# Designing a minibinder for a Saprolegniaceae acid phosphatase

The surface covered on this Saprolegniaceae acid phosphatase is made mostly of loops, where exposed aromatic rings lie among charged and polar side chains. A helical minibinder of 64 residues sits across it. All structures and binding effects here, however plausible, are computed rather than measured.

Target: MAEVAAPSTSVVFICTSNTCRSPMAEAWARQWITECHPRASHITVSSMALSDAYEPPGSAASPHAVSAMQRRGMDLTRHRSRLVNEALVKQADILVCVTARHERLLRDQFPHIDVPIHVFAQDVPDPWHRDLAAYEACAAQLHKQLQVLLPSLHV

Starting binder: SAFLDRFPSEAERRAIFYELLRAYRDYLSLGNDAYLRAARRHGATEAEAAEMLERIEAHMEERQ

The predicted pose of the binder on its target:
């Protein structure tokens, strides 16, 4: 009776290939949920790729993303990328795009979507082929922006 | 490219392209010199590897 799982709110982060920005955002968000226990314990987070043009689905997080988050106590080594599709998008309660362009592309691809879509206040630069310093900067920017975005979701 | 056209299936061509793209990304981001080895593993000449690299760079620019 009391142990019936409470409804969860699914927040899904979207970037291009789900190997850099969105896995790092997911990891930060999962940490935020833990730190806000029990108020945020009903929130689950995951992440998806908008495109398979650069990395196939099932791809690991980029090595520098793994390194950047490991230094921050978070393990991305088990991350595997997932490509968006209509069913997965509709299962989300909230979608969060790393840039305004990703939001436009997502709405173009799923024109009848009625799931709320949020975008970070500032676009998150793509570190994909760049060095560790770029990934470190990306991780820090994601952290800073998530401190504002996650409370604003009012979930 | 002419190199990828030698492989009969679209799935195989995509897999090879992903492998080369990842090898080049890793070269740029990690300093790992794996691109030529990956291209040669699939039978590319130096000229073919260079041509494929131009295609890869153009593809990466589209991501931006």
């Amino acid at each position: 009776m009391a142990e019936v799982a409470a409804p969860s709110t699914s927040v899904v982060f979207i970037c291009t290939s789900n190997t850099c920005r969105s896995p790092m955002a997911e990891a930060w968000a999962r940490q935020w949920i833990t730190e806000c226990h029990p108020r945020a314990s009903h929130i689950t987070v995951s992440s998806m790729a908008l495109s398979d043009a650069y990395e196939p689905p099932g791809s690991a997080a980029s090595p520098h993303a793994v390194s950047a988050m490991q230094r921050r106590g978070m393990d991305l080594t088990r991350h595997r990328s997932r490509l968006v599709n209509e069913a997965l998008v509709k299962q989300a309660d909230i979608l969060v795009c790393v840039t305004a362009r990703h939001e436009r592309l997502l709405r173009d691809q799923f024109p009848h979507i009625d799931v709320p879509i949020h975008v970070f206040a500032q676009d998150v630069p793509d570190p994909w082929h760049r060095d560790l310093a770029a990934y470190e900067a990306c991780a820090a920017q994601l952290h800073k922006q998530l401190q504002v975005l996650l409370p604003s979701l009012h979930v | 490219s002419a190199f990828l056209d030698r492989f009969p299936s679209e799935a195989e061509r995509r897999a090879i392209f992903y492998e080369l793209l990842r090898a080049y990304r890793d070269y740029l981001s990690l300093g790992n010199d794996a691109y030529l080895r990956a291209a040669r593993r699939h039978g590319a000449t130096e000229a073919e590897a260079a041509e494929m690299l131009e295609r890869i760079e153009a593809h990466m620019e589209e991501r931006q």

Mutations are always in the binder. Each variant is built from and compared with the reference, the best design so far, which is initially the starting binder.

## 1. R41K/H42Y/R63H

Arg41 and His42, in binder helix 3, make no lasting target contact. Arg63, in the binder's tail, lies against target Thr16, Tyr54 and Trp128, hydrogen-bonds to Ser17 and pairs with Asp126, close to the like-charged Arg21. Would R41K/H42Y/R63H hurt binding?

Result: Yes, it is predicted to hurt badly. No reliable binding arrangement emerges, so the new contacts are unknown and no single mutation can be blamed.

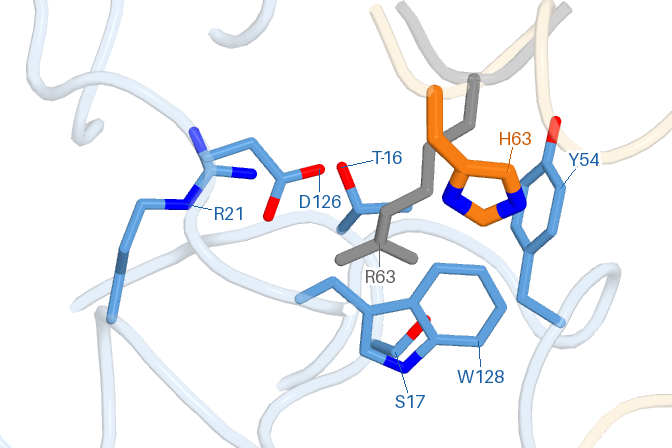
R63H overlaid on the reference pose near target Ser17, Asp126 and Trp128, with the old side chain gray, the new one orange and target residues blue. Each close-up shows one of several predicted models, with close polar atoms joined by dashes; a bond that most other predictions lack is treated as absent in the text.

## 2. Y18G/S29N

In binder helix 2, Tyr18 rests on target Tyr54, Glu55 and Pro56 and hydrogen-bonds to Asp52's backbone. Ser29 touches target His129 and Arg130, and its backbone bonds to His64. Is Y18G/S29N predicted to bind more strongly?

Result: No, it appears to bind far more weakly, and its placement is uncertain. Glycine removes the whole ring and tends to destabilize helices, though Asn29 may contribute too.

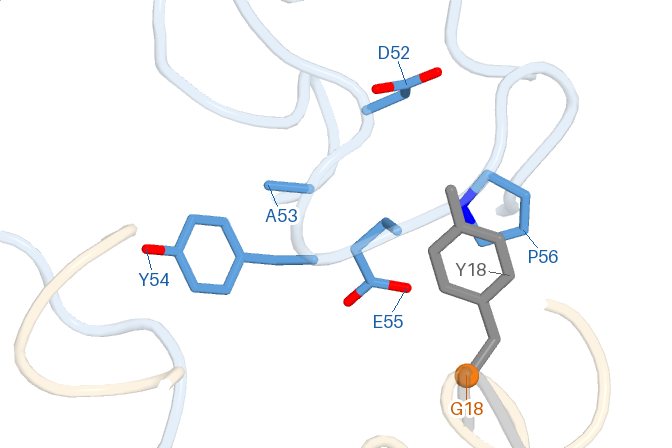
Y18G overlaid on the reference pose, beside target Asp52, Tyr54 and Pro56.

## 3. H59Y/R63Y

Binder His59, in helix 4, touches and hydrogen-bonds to target Ala53 and Tyr54, while Arg63 pairs with target Asp126. Does H59Y/R63Y gain or lose affinity?

Result: It is predicted to lose a great deal. The model cannot place it convincingly, perhaps because two bulky rings crowd the space around target Tyr54.

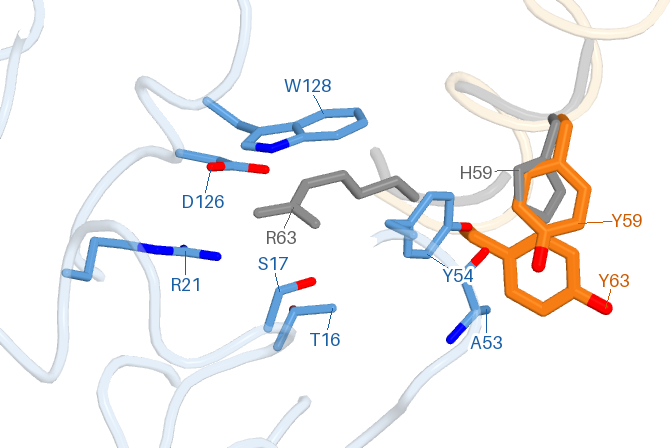
H59Y/R63Y overlaid on the reference pose, near target Ala53, Tyr54 and Asp126.

## 4. L28T/S29K/R63Q

Binder Leu28 and Ser29, in helix 2, both touch target His129, and Arg63 reaches target Ser17 and Asp126. Is L28T/S29K/R63Q a stronger binder than the reference?

Result: No, it is predicted to be much weaker, with no dependable fit. Threonine offers less hydrophobic surface, Lys29 may repel target Arg130, and glutamine cannot form a salt bridge. Any of these could matter.

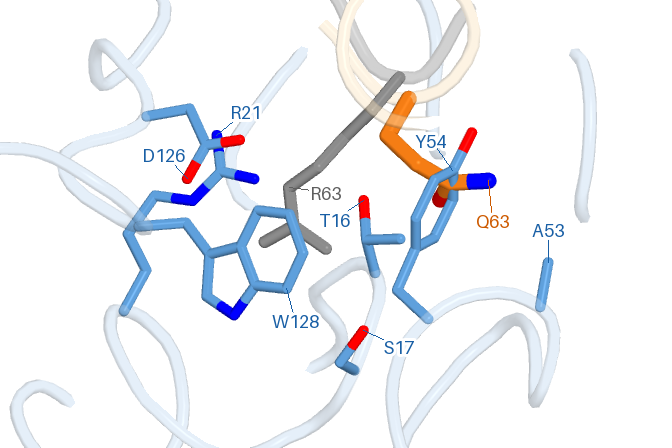
R63Q overlaid on the reference pose, near target Ser17, Asp126 and Trp128.

## 5. Y18N/R25K/L30N

Along binder helix 2, Tyr18 covers target Tyr54 to Pro56, Arg25 pairs with Glu55 and lies against Trp128 and His129, and Leu30 touches His64. Would Y18N/R25K/L30N weaken the interaction?

Result: Yes, a large loss is predicted, and the complex is poorly defined. Lysine preserves the charge, but the small, polar asparagines probably cannot replace the packing of tyrosine and leucine.

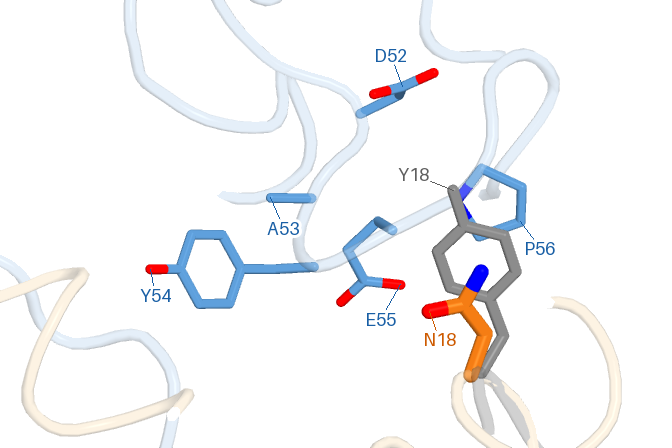
Y18N overlaid on the reference pose, beside target Asp52, Tyr54 and Pro56.

## 6. Y18E/R25F/S29A

Binder Tyr18 and Arg25 both contact target Glu55, and Ser29 sits by target His129. Is Y18E/R25F/S29A predicted to bind more tightly?

Result: No, it appears far weaker, with no trustworthy orientation. Charge is a plausible cause: Glu18 would face acidic target Asp52 and Glu55 just as Phe25 removes a positive partner.

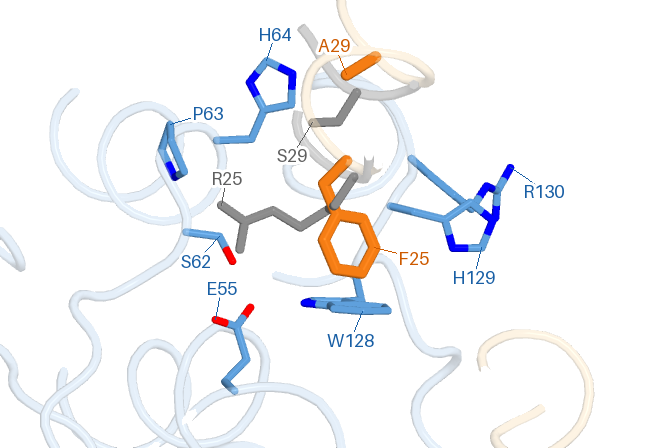
R25F/S29A overlaid on the reference pose, near target Glu55, Trp128 and His129.

## 7. A49K/H59K/R63H

Binder Ala49, in helix 4, has no persistent target contact. His59 bonds to target Ala53 and Tyr54, and Arg63 sits near both Asp126 and Arg21 of the target. Does A49K/H59K/R63H gain or lose affinity?

Result: It gains substantially in the prediction and becomes the reference. His63 keeps the packing on target Thr16, Tyr54 and Trp128 and hydrogen-bonds to Ser17 and Asp126, without the like-charge encounter with Arg21. Lys59 rests on Tyr54, and Lys49 stays clear. Binder Glu62 now touches and hydrogen-bonds to Tyr54, while binder Arg14 adds a bond to target Asp52's backbone.

Reduced repulsion may help, but R63H also appears in variant 1, so the accompanying mutations evidently matter.

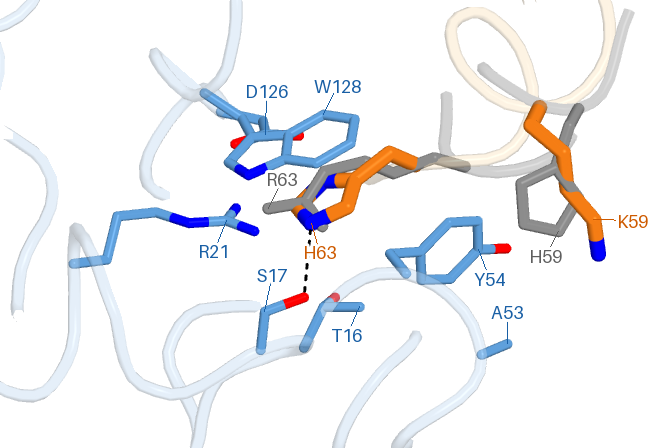
R63H/H59K near target Arg21, Tyr54, Asp126 and Trp128.

## 8. R14H/L21I/R22D

In the reference's helix 2, Arg14 pairs with target Asp52, Leu21 leans on Tyr54 and Trp128, and Arg22 pairs with Glu55 and hydrogen-bonds to Ser59. Is R14H/L21I/R22D a stronger binder?

Result: No, it is predicted to be far weaker and finds no convincing position. Both salt bridges are probably forfeited, and Asp22 would repel target Glu55. Isoleucine's own effect is unknown.

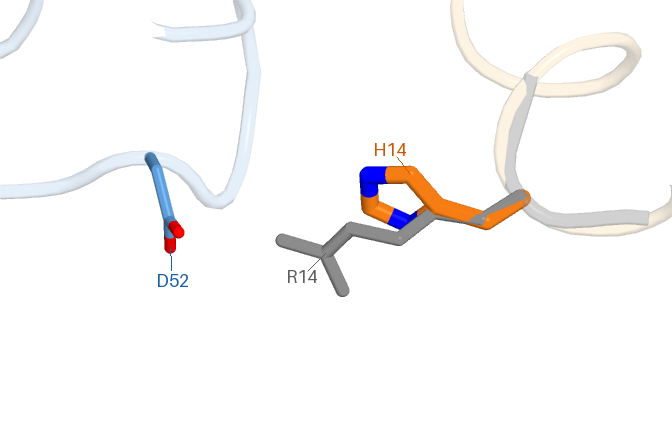
R14H overlaid on the reference pose, beside target Asp52.

## 9. L21S/R22K

Binder Leu21 contacts the rings of target Tyr54 and Trp128, and Arg22 links target Glu55 and Ser59. Would L21S/R22K hurt binding?

Result: Yes, it is predicted to hurt severely, leaving the binding mode unresolved. Serine likely leaves a gap against the rings, and lysine may not reproduce arginine's hydrogen bonds.

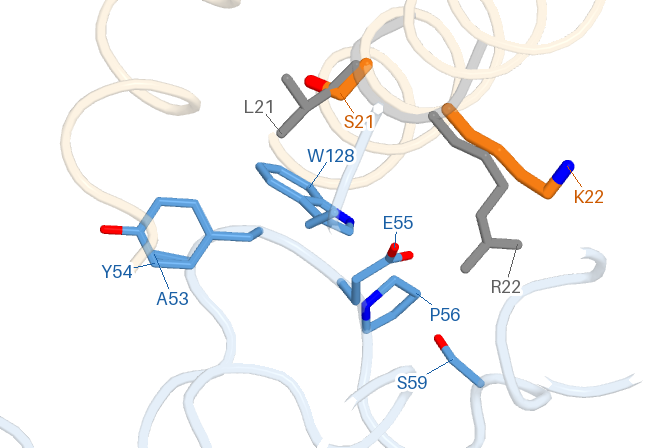
L21S/R22K near target Tyr54, Glu55, Ser59 and Trp128.

## 10. R25N/L30R

Binder Arg25 pairs with target Glu55, hydrogen-bonds to Ser62 and lies along Trp128 and His129. Leu30 touches target Pro63 and His64. Is R25N/L30R predicted to bind more strongly?

Result: No, it appears to bind more weakly. Asn25 still touches both rings and bonds to His129's backbone, but loses Glu55 and Ser62. Arg30 keeps leucine's partners. Binder Lys59 picks up target Ala53, while binder Ser29 loses a bond to target Arg130's backbone. The missing salt bridge is a likely cost.

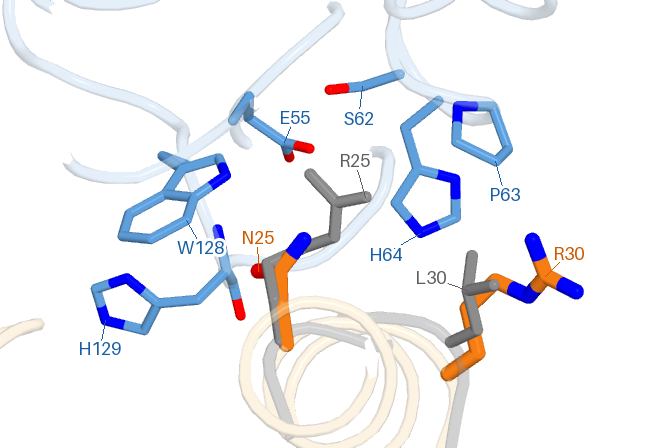
R25N/L30R near target Glu55, Ser62, Pro63, His64 and His129.

## 11. R25I/L28Y/H63V

Binder Arg25 pairs with target Glu55, Leu28 touches target His129, and His63 hydrogen-bonds to target Ser17 and Asp126. Does R25I/L28Y/H63V gain or lose affinity?

Result: It is predicted to lose heavily, and no clear complex emerges. Isoleucine and valine side chains cannot hydrogen-bond, so polar links are presumably lost at both sites; Tyr28 may also be too large.

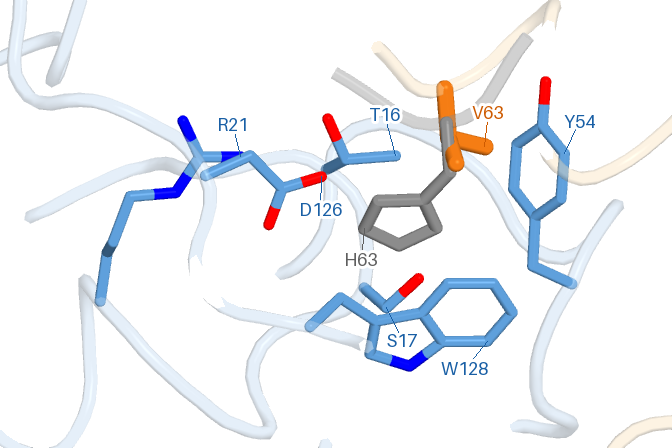
H63V overlaid on the reference pose, near target Ser17, Asp126 and Trp128.

## 12. P8G/E12A/A34S

Binder Pro8 (in a loop), Glu12 (helix 2) and Ala34 (helix 3) have no regular contact with the target. Is P8G/E12A/A34S a stronger binder?

Result: No, it is predicted to be equivalent. The replacements also stay off the target, which probably explains the tolerance. They are not carried forward.

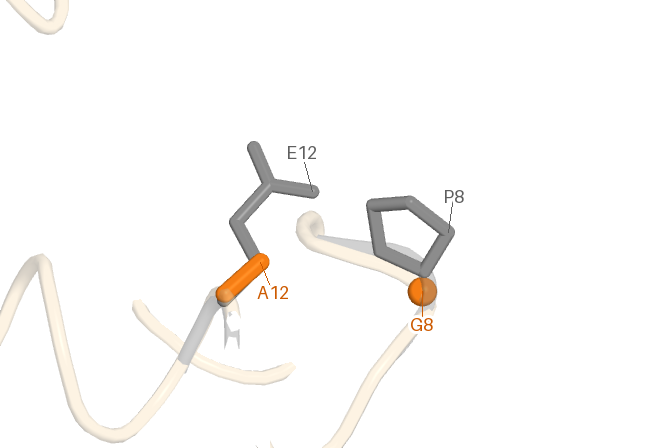
P8G/E12A, with no target residue near enough to draw.

## 13. R14Q/E62N

Binder Arg14 holds target Asp52 through a salt bridge and a bond to its backbone. Glu62, in helix 4, touches and hydrogen-bonds to target Tyr54. Would R14Q/E62N impair binding?

Result: Yes, a severe drop is predicted, with the docking in doubt. Glutamine lacks the charge to pair with Asp52, and the shorter asparagine may fall short of Tyr54.

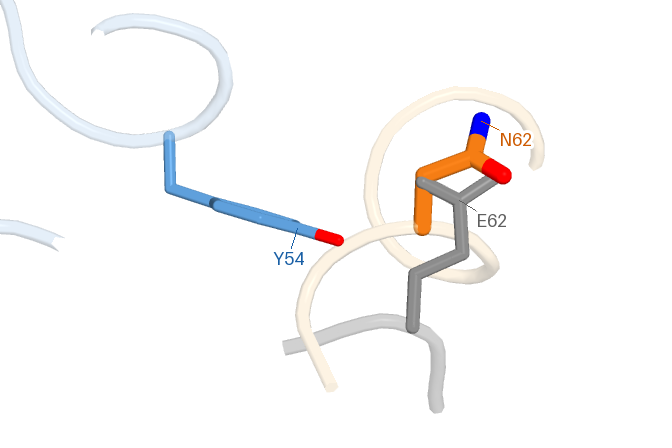
E62N beside target Tyr54.

## 14. Y18H/R22K

Binder Tyr18 spans target Asp52 to Pro56, and Arg22 engages target Glu55 and Ser59. Is Y18H/R22K predicted to bind more strongly?

Result: No, it appears to bind much more weakly. His18 bonds to target Ala53's backbone but loses tyrosine's packing, Lys22 only grazes Glu55, and binder Arg14 loses its bond to Asp52's backbone. Even conservative substitutions seem to loosen the hold on this loop, though their separate effects are unknown.

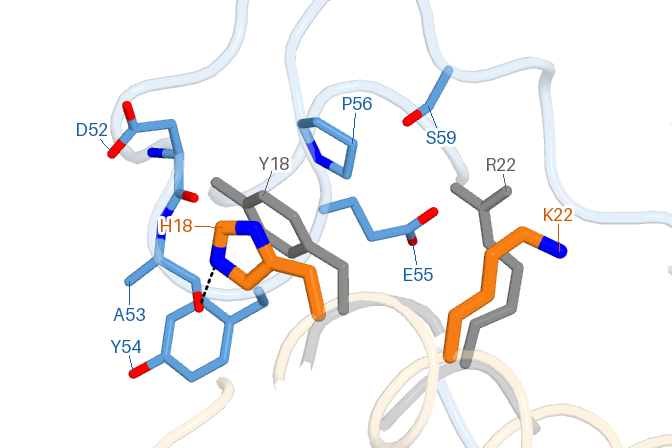
Y18H/R22K near target Ala53, Tyr54, Glu55 and Ser59.

## 15. H63N/Q64K

Binder His63 nestles against target Thr16, Tyr54 and Trp128. The terminal Gln64 touches target Arg101, and its backbone bonds to target Arg21. Does H63N/Q64K gain or lose affinity?

Result: A large loss is predicted, without a credible bound position. Asparagine may fill the site poorly, and Lys64 would bring positive charge toward those arginines.

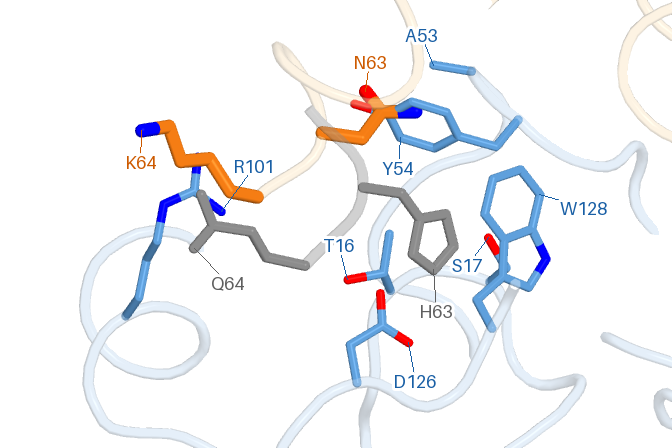
H63N/Q64K overlaid on the reference pose, near target Tyr54, Arg101 and Asp126.

## 16. M60F/H63R/Q64S

Binder Met60, in helix 4, rests on target Trp128 and His129. His63 bonds to target Ser17 and Asp126, and Gln64 reaches target Arg21 and Arg101. Is M60F/H63R/Q64S a stronger binder?

Result: No, it is predicted to be comparable, and the reference stays. Phe60 keeps methionine's partners, Arg63 regains both the Asp126 salt bridge and the closeness to Arg21, and Ser64 disengages. Binder Leu21 and Glu62 lose packing on target Trp128 and Tyr54 respectively, and Arg14 loses its bond to Asp52's backbone. Gains and losses may cancel, but histidine does not seem essential at 63.

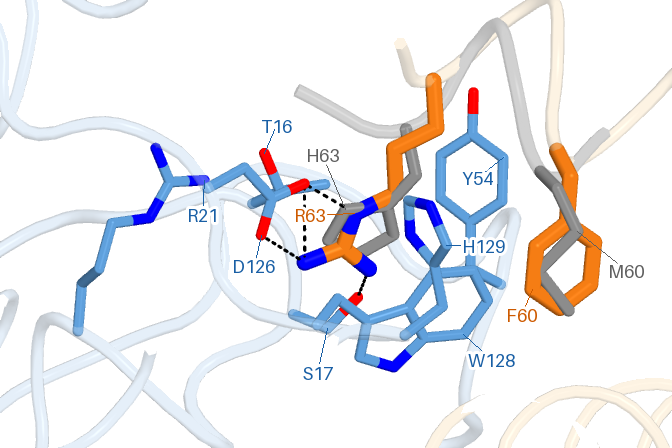
H63R/M60F near target Arg21, Asp126, Trp128 and His129.

## 17. E54R/M60I

Binder Glu54, in helix 4, makes no sustained target contact, while Met60 touches target Trp128 and His129. Would E54R/M60I hurt binding?

Result: No, it should actually help, according to the prediction, and this variant becomes the reference. Ile60 meets the same rings, Arg54 stays off the target, and binder Arg14 loses its bond to Asp52's backbone. These contacts do not explain the gain; the less flexible isoleucine or the altered surface charge could contribute.

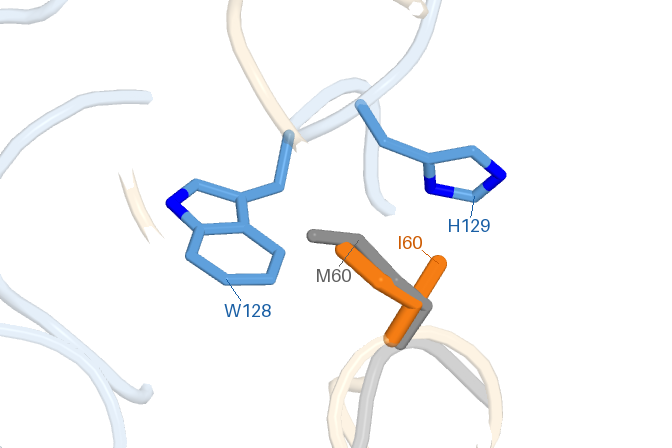
M60I beside target Trp128 and His129.

## 18. I16V/R37E/E57A

Binder Ile16, Arg37 and Glu57, in helices 2, 3 and 4, form no stable target contacts. Is I16V/R37E/E57A predicted to bind more strongly?

Result: No, it appears comparable and is not kept. The new residues also miss the target, which probably explains why even a charge reversal is tolerated.

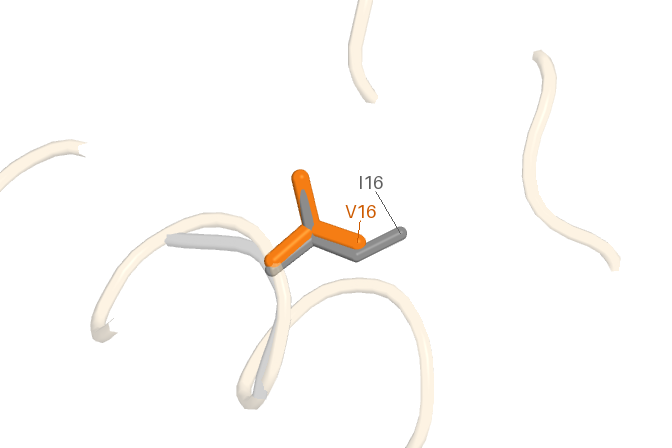
I16V, with no target residue near enough to draw.

## The final design

The best design is variant 17, carrying A49K/E54R/H59K/M60I/R63H. It is predicted to bind far better than the starting binder, through a confidently modelled interface.

Final binder: SAFLDRFPSEAERRAIFYELLRAYRDYLSLGNDAYLRAARRHGATEAEKAEMLRRIEAKIEEHQ

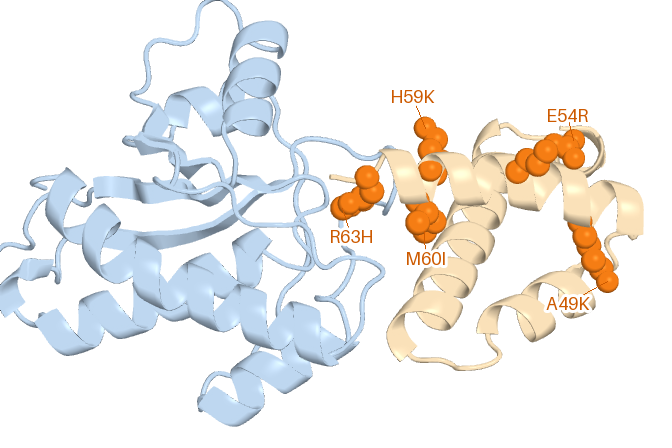
The final complex, with the target pale blue, the binder pale orange and side chains that differ from the start as orange spheres.

## What this target wants from a binder

The predictions favor arginines at binder positions 14, 22 and 25, facing target Asp52 and Glu55, with tyrosine at 18 covering the same loop. They also favor hydrophobic packing on the target's rings: Leu21 on Tyr54 and Trp128, Leu28 on His129, Leu30 on His64, and Ile60 on Trp128 and His129, where methionine and phenylalanine also fit. Small Ser29 sits by His129, while Lys59 and Glu62 meet target Tyr54.

Binder position 63 appears to need a side chain that both packs against target Tyr54 and Trp128 and donates hydrogen bonds to Ser17 and Asp126. Histidine or arginine can serve, depending on the other mutations.

The predictions disfavor shrinking binder Tyr18 or Leu21, replacing those helix 2 arginines, placing acids opposite target Asp52 and Glu55, and putting tyrosine, glutamine, valine or asparagine at 63. Because every variant combines mutations, these preferences remain inferences about individual positions.